Side-chain changes in a minibinder for a Streptomyces immunity protein

The starting design was a 91-residue minibinder that laid its first two helices against an Immunity protein 35 domain-containing protein from Streptomyces. All the structures here were computer models, and the effects on binding were predicted from them, not measured.

The target sequence, possibly one domain of the protein: MLDFEEVARRARAFLDEEWSHEGMKVVLVEQQHARVGREIFFECQSDAYLRSGDPSDMAVGIGYVCVDAETGACRMLGAVESAILDLF

The starting binder: SMKILNFLRRFIALPNYKLELAENRLAADPDSPEVQKKYKEVKKNAYNKVKSLVDEVVGMVGKEEFEELLEKIEDKESKIYQLFKKLLAQH

In silico complex, binder last:
Amino acid sequence: MLDFEEVARRARAFLDEEWSHEGMKVVLVEQQHARVGREIFFECQSDAYLRSGDPSDMAVGIGYVCVDAETGACRMLGAVESAILDLF
Amino acid sequence: SMKILNFLRRFIALPNYKLELAENRLAADPDSPEVQKKYKEVKKNAYNKVKSLVDEVVGMVGKEEFEELLEKIEDKESKIYQLFKKLLAQH
Repeated sequence: MLDFEEVARRARAFLDEEWSHEGMKVVLVEQQHARVGREIFFECQSDAYLRSGDPSDMAVGIGYVCVDAETGACRMLGAVESAILDLF
Repeated sequence: SMKILNFLRRFIALPNYKLELAENRLAADPDSPEVQKKYKEVKKNAYNKVKSLVDEVVGMVGKEEFEELLEKIEDKESKIYQLFKKLLAQH
């Protein structure tokens, strides 16, 4: 079972790769995380928005990142799927 | 399905705002290549995001239920709502 710091590190690396071709940097909202069973979910947002607070910088319609704390496998949830889970 | 509807209602506002801003700038300076390029980029980004959401919702509840959910949205004049309707019809 990976500890939380390793889970967060894998989630950050996953987001860097997932969004590397989009022209927008998406990061974890570090304070918004939840454990459900063996999985840890993080809210995600545009790095620019977190720095600026400007709504025009806000990423819309993005989902959570989920890390399996036993395997380290990462996945990005759909925005609607994340809204249904409503973890935060 | 109520959670999906609430998500759609909330989602539509910000992309419509971004489109309005780009349209107003284009109207104010229609011959600027920079303003024209930004407008096309904003439109493309909105199209891609709505297409992705249509695919996601159809995968979850099917086309017919999604059509019923969209009919419950009151702001039928918004460009993002119209884009949802168009892309769902093509699905």

From binder helix 1, Lys3, Ile4 and Phe7 met the target helix running from Ala79 to Ile84, while Phe11, Leu14, Pro15 and Lys18 lay along the target loop containing Met58, Val60 and Gly61. From helix 2, Lys49 reached the same loop, and Glu56, Val57 and Met60 gathered around target Val80. Each variant was compared with its parent, the best design up to that point.

The first change was P15L, in helix 1, where the proline rested against target Val60. The variant outperformed the start in silico by a wide margin and became the parent. Leucine kept that contact, while binder Lys3 gained a salt bridge to target Asp86, Tyr17 met target Pro55, and Lys18 hydrogen-bonded to the backbone of target Ser56. Proline disrupts helical hydrogen bonding, so replacing it probably let the helix settle along the target.

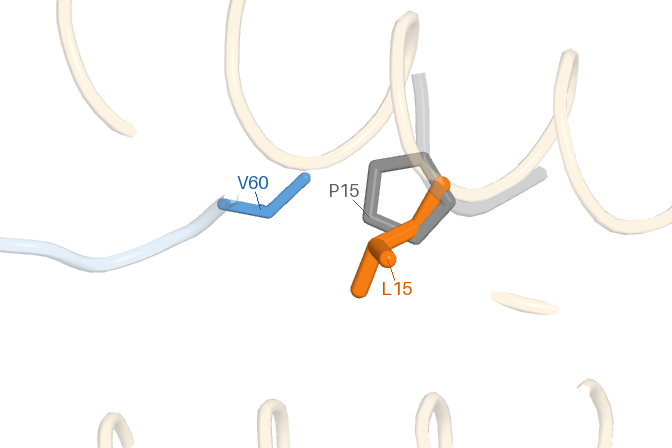
P15L beside target Val60, with the old side chain in gray, the new one in orange and the target in blue. Dashes in these pictures mark polar contacts in a single prediction; the discussion ignores those that don't recur across predictions.

V57I enlarged a helix 2 valine that touched target Val80. It came out behind in the prediction. Isoleucine still reached Val80, but binder Leu53 lost that residue and Leu15 lost target Val60, suggesting that the added bulk shifted the fit.

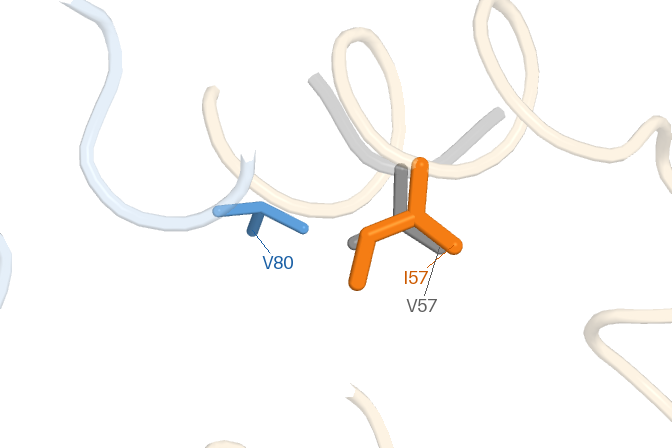
V57I beside target Val80.

K49G removed a helix 2 lysine that lay against target Val60 in the parent and hydrogen-bonded to its backbone. The modelled interface improved, and the change was kept. Glycine hardly reached Val60, but binder Leu21 now met target Pro55, and Arg25 formed a salt bridge with target Asp54 and a hydrogen bond with Ser56. Binder Lys3 and Ile4 gave up some contacts around target Ile84 and Asp86. Losing the long side chain may have let the binder tip toward Asp54.

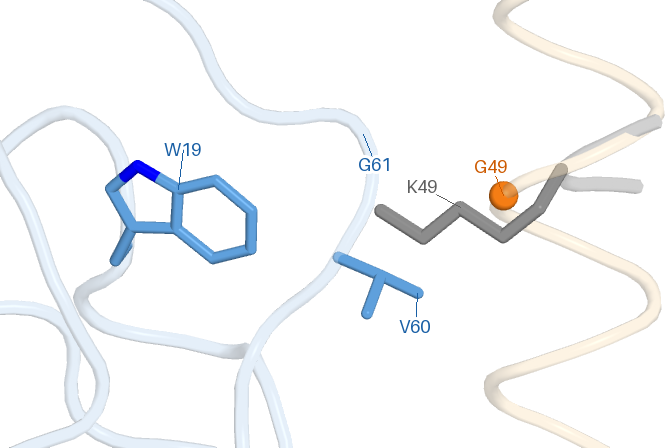
K49G with target Trp19, Val60 and Gly61.

E56M replaced a helix 2 glutamate that touched target Gly78 and Val80 and hydrogen-bonded to the backbone of Ala79, Val80 and Glu81, despite Glu81's like charge. The calculation strongly disfavored it. Methionine retained only the Val80 contact. The first turn of a helix exposes backbone NH groups, and the carboxylate had probably capped them in a way methionine could not.

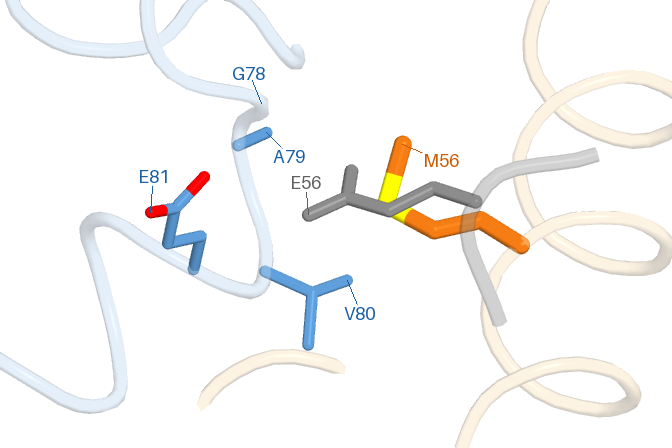
E56M with target Gly78, Ala79, Val80 and Glu81.

L21Y put an aromatic ring in helix 1, where leucine met target Pro55. This variant underperformed in silico. Tyrosine still touched Pro55, but binder Arg25 lost its hydrogen bond to target Ser56, perhaps because the ring disturbed its neighbor.

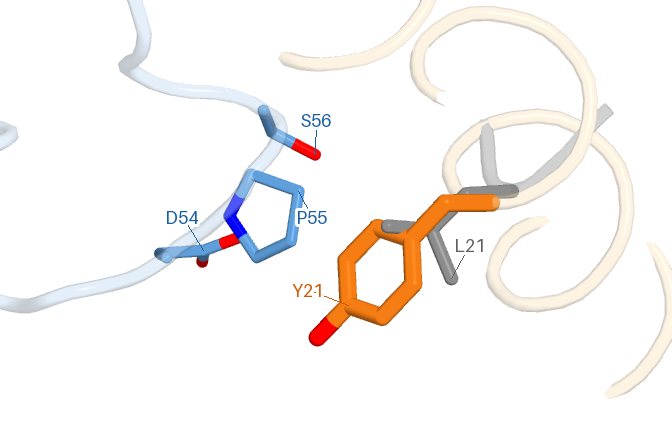
L21Y with target Asp54, Pro55 and Ser56.

L15M exchanged the helix 1 leucine lying against target Val60. The prediction was essentially unchanged, and leucine stayed. Methionine held the same contact, though others shifted elsewhere. Both residues are hydrophobic and comfortable in a helix, which may be what mattered here.

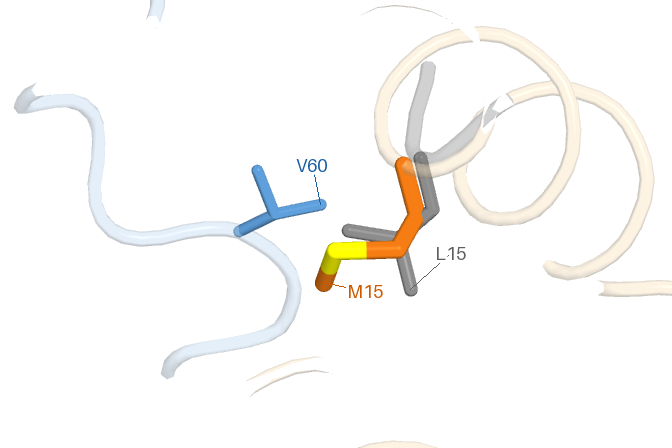
L15M beside target Val60.

V42Q placed a longer, polar side chain in helix 2, where valine touched target Ser56. The variant came out level with the parent and was set aside. Glutamine also reached Ser56, while binder Lys38 lost touch with it. This polar edge seemed to accept either side chain.

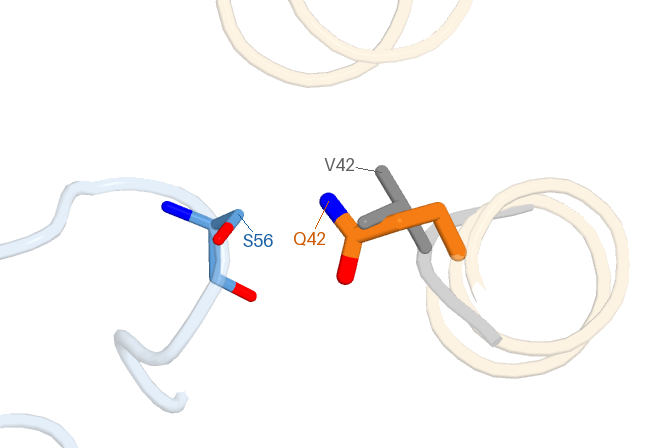
V42Q beside target Ser56.

R25E reversed the charge of the helix 1 arginine that paired with target Asp54 and hydrogen-bonded to Ser56. The modelled interface deteriorated sharply. Glutamate found no stable partner, binder Leu21 left target Pro55, and binder Lys38 lost target Ser56 and its salt bridge to Asp57. Repulsion from the target's aspartates probably loosened this whole end.

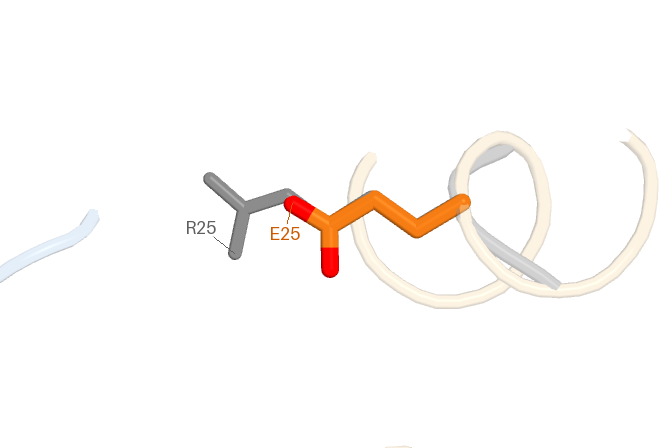
R25E, with the old binder laid onto the new pose and no target residue near enough to draw.

L14E introduced a charge in helix 1, where leucine contacted target Met58. The calculation had no real preference, so the parent stood. Glutamate made no lasting target contact, and binder Leu53 moved from target Val80 to Gly61. The leucine's contact with Met58 apparently contributed little.

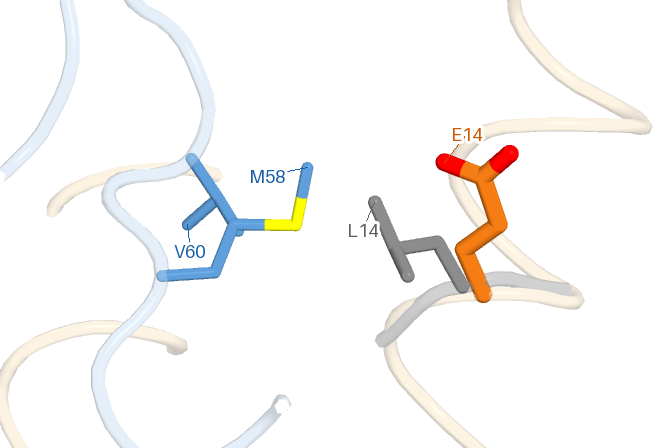
L14E with target Met58 and Val60.

E56I put a branched hydrophobic residue in place of the binder glutamate bonded to the target backbone from Ala79 to Glu81. It came out far behind in the prediction. Isoleucine touched only Val80, and binder Lys38 lost its salt bridge to target Asp57. As with methionine, nonpolar contact seemed a poor substitute for the hydrogen bonds.

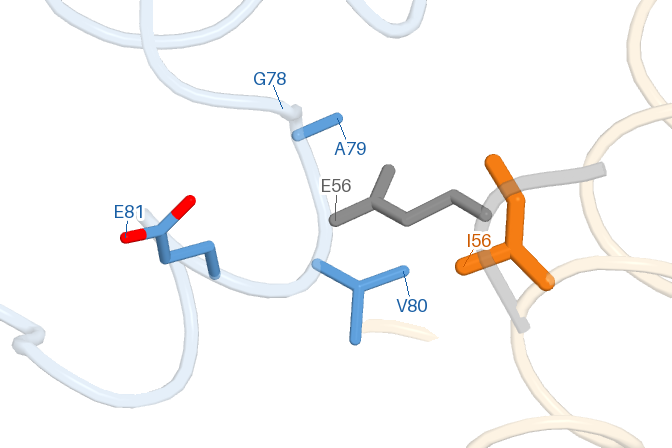
E56I with target Gly78, Ala79, Val80 and Glu81.

E56N offered the same stretch of target backbone a polar amide instead of the glutamate. It underperformed badly in silico. Asparagine only grazed target Val80 and made none of those hydrogen bonds. Polarity alone was evidently insufficient, and the site probably needed glutamate's reach, its charge, or both.

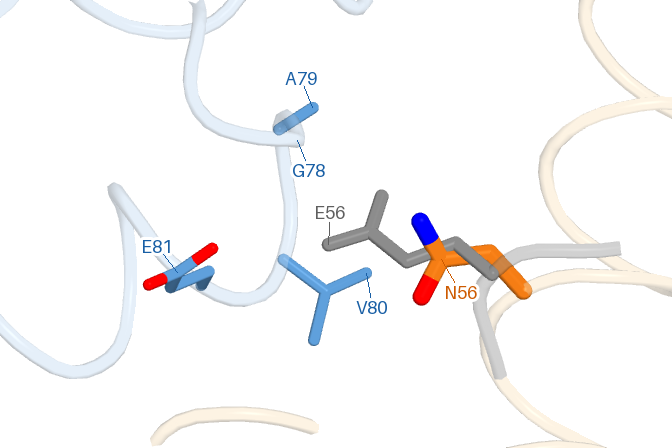
E56N with target Gly78, Ala79, Val80 and Glu81.

L53V shortened a helix 2 leucine that leaned on target Val80. The calculation favored this variant, which became the parent. Valine only brushed target Gly61 and Val80, but neighboring binder Ser52 gained a hydrogen bond to the Gly61 backbone. The smaller side chain may have let helix 2 approach the loop.

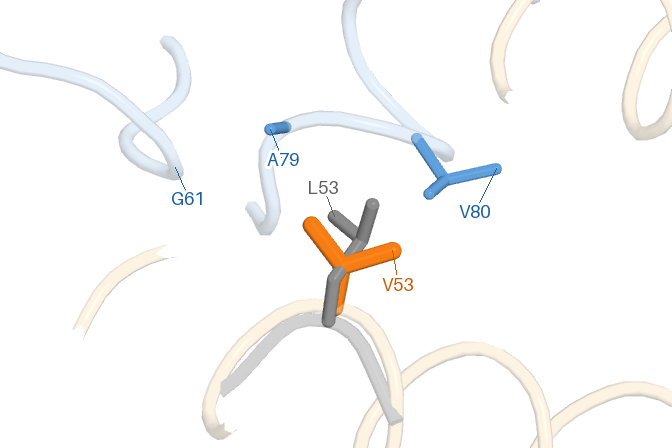
L53V with target Gly61, Ala79 and Val80.

Y17R replaced the helix 1 tyrosine that rested on target Pro55. The modelled interface was neither better nor worse, and the change was dropped. Arginine had no consistent target contact, which suggested that the ring had been dispensable.

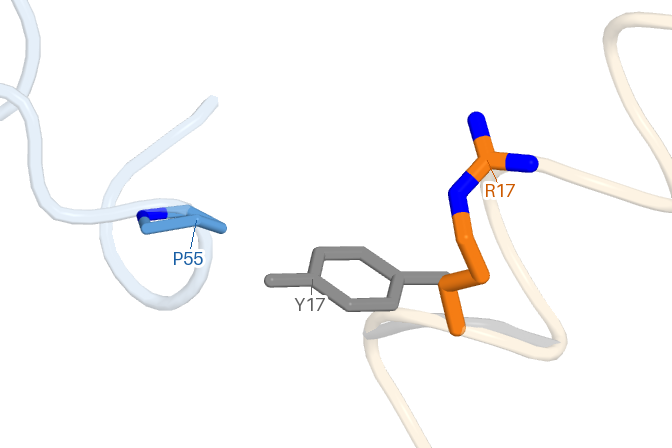
Y17R beside target Pro55.

Y17F removed just the hydroxyl from that same tyrosine beside target Pro55. It roughly tied with the parent in silico and was not adopted. Phenylalanine preserved the contact, so the hydroxyl appeared to add little.

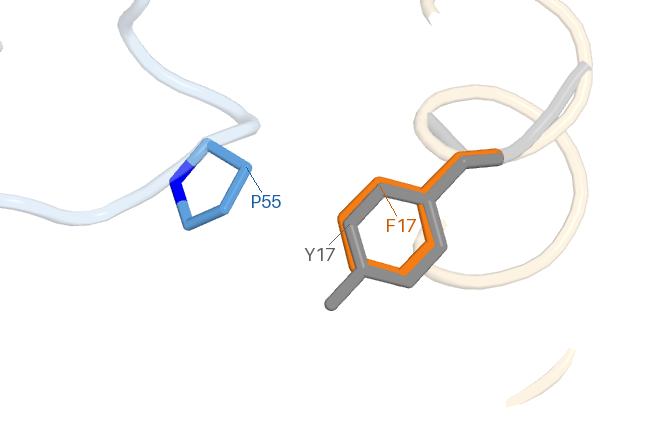
Y17F beside target Pro55.

K38S shortened a helix 2 lysine that touched target Ser56 and formed a salt bridge with Asp57. The prediction hardly moved, and lysine remained. Serine lost the bridge and only skimmed Ser56. Salt bridges exposed to water often contribute little, which may have been the case here.

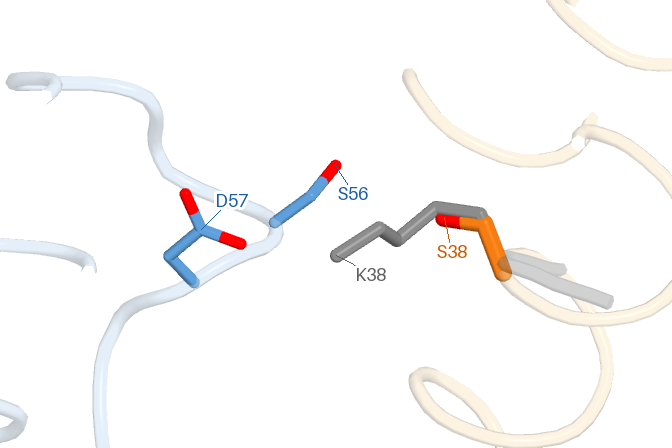
K38S with target Ser56 and Asp57.

F11D put a small acid in helix 1, where phenylalanine covered target Val60 and Gly61. It was disfavored by the calculation. Aspartate scarcely reached either residue, and although some contacts formed elsewhere, binder Ser52 and Lys18 lost their hydrogen bonds to the backbone of target Gly61 and Pro55, respectively. This nonpolar part of the loop probably suited a ring better than a charge.

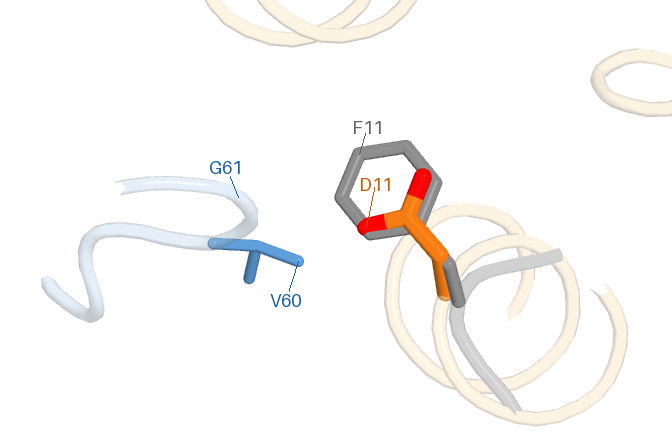
F11D with target Val60 and Gly61.

The best design overall carried P15L, K49G and L53V. It came out far ahead of the start in the prediction, and its interface was modelled with confidence.

Its sequence: SMKILNFLRRFIALLNYKLELAENRLAADPDSPEVQKKYKEVKKNAYNGVKSVVDEVVGMVGKEEFEELLEKIEDKESKIYQLFKKLLAQH

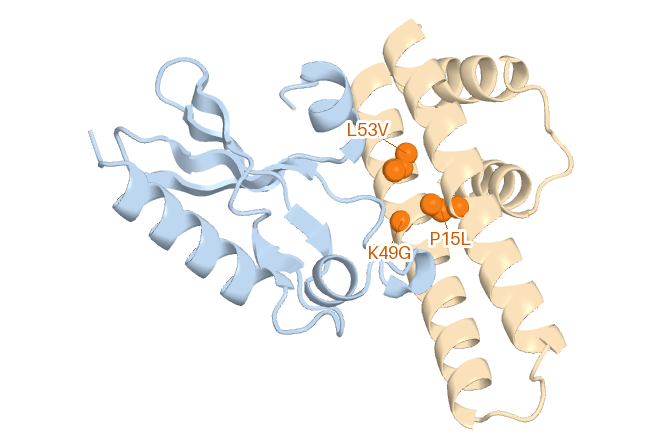
The whole final complex, with the target in pale blue, the binder in pale orange and the side chains that differ from the start as orange spheres.

For this target, the predictions favored a binder with two polar anchors: a glutamate at position 56, hydrogen-bonded to the target backbone from Ala79 to Glu81, and an arginine at 25, facing target Asp54. Between them, they favored hydrophobic cover for target Val60, from phenylalanine at 11 and leucine or methionine at 15. Smaller residues were preferred along helix 2, with glycine at 49 and valine at 53 and 57, probably because they let the helix sit close. Binder positions 14, 17, 38 and 42 tolerated the changes tried. The things to avoid, by these calculations, were proline at 15, an acid at 11 or 25, extra bulk at 21 or 57, and loss of the glutamate at 56.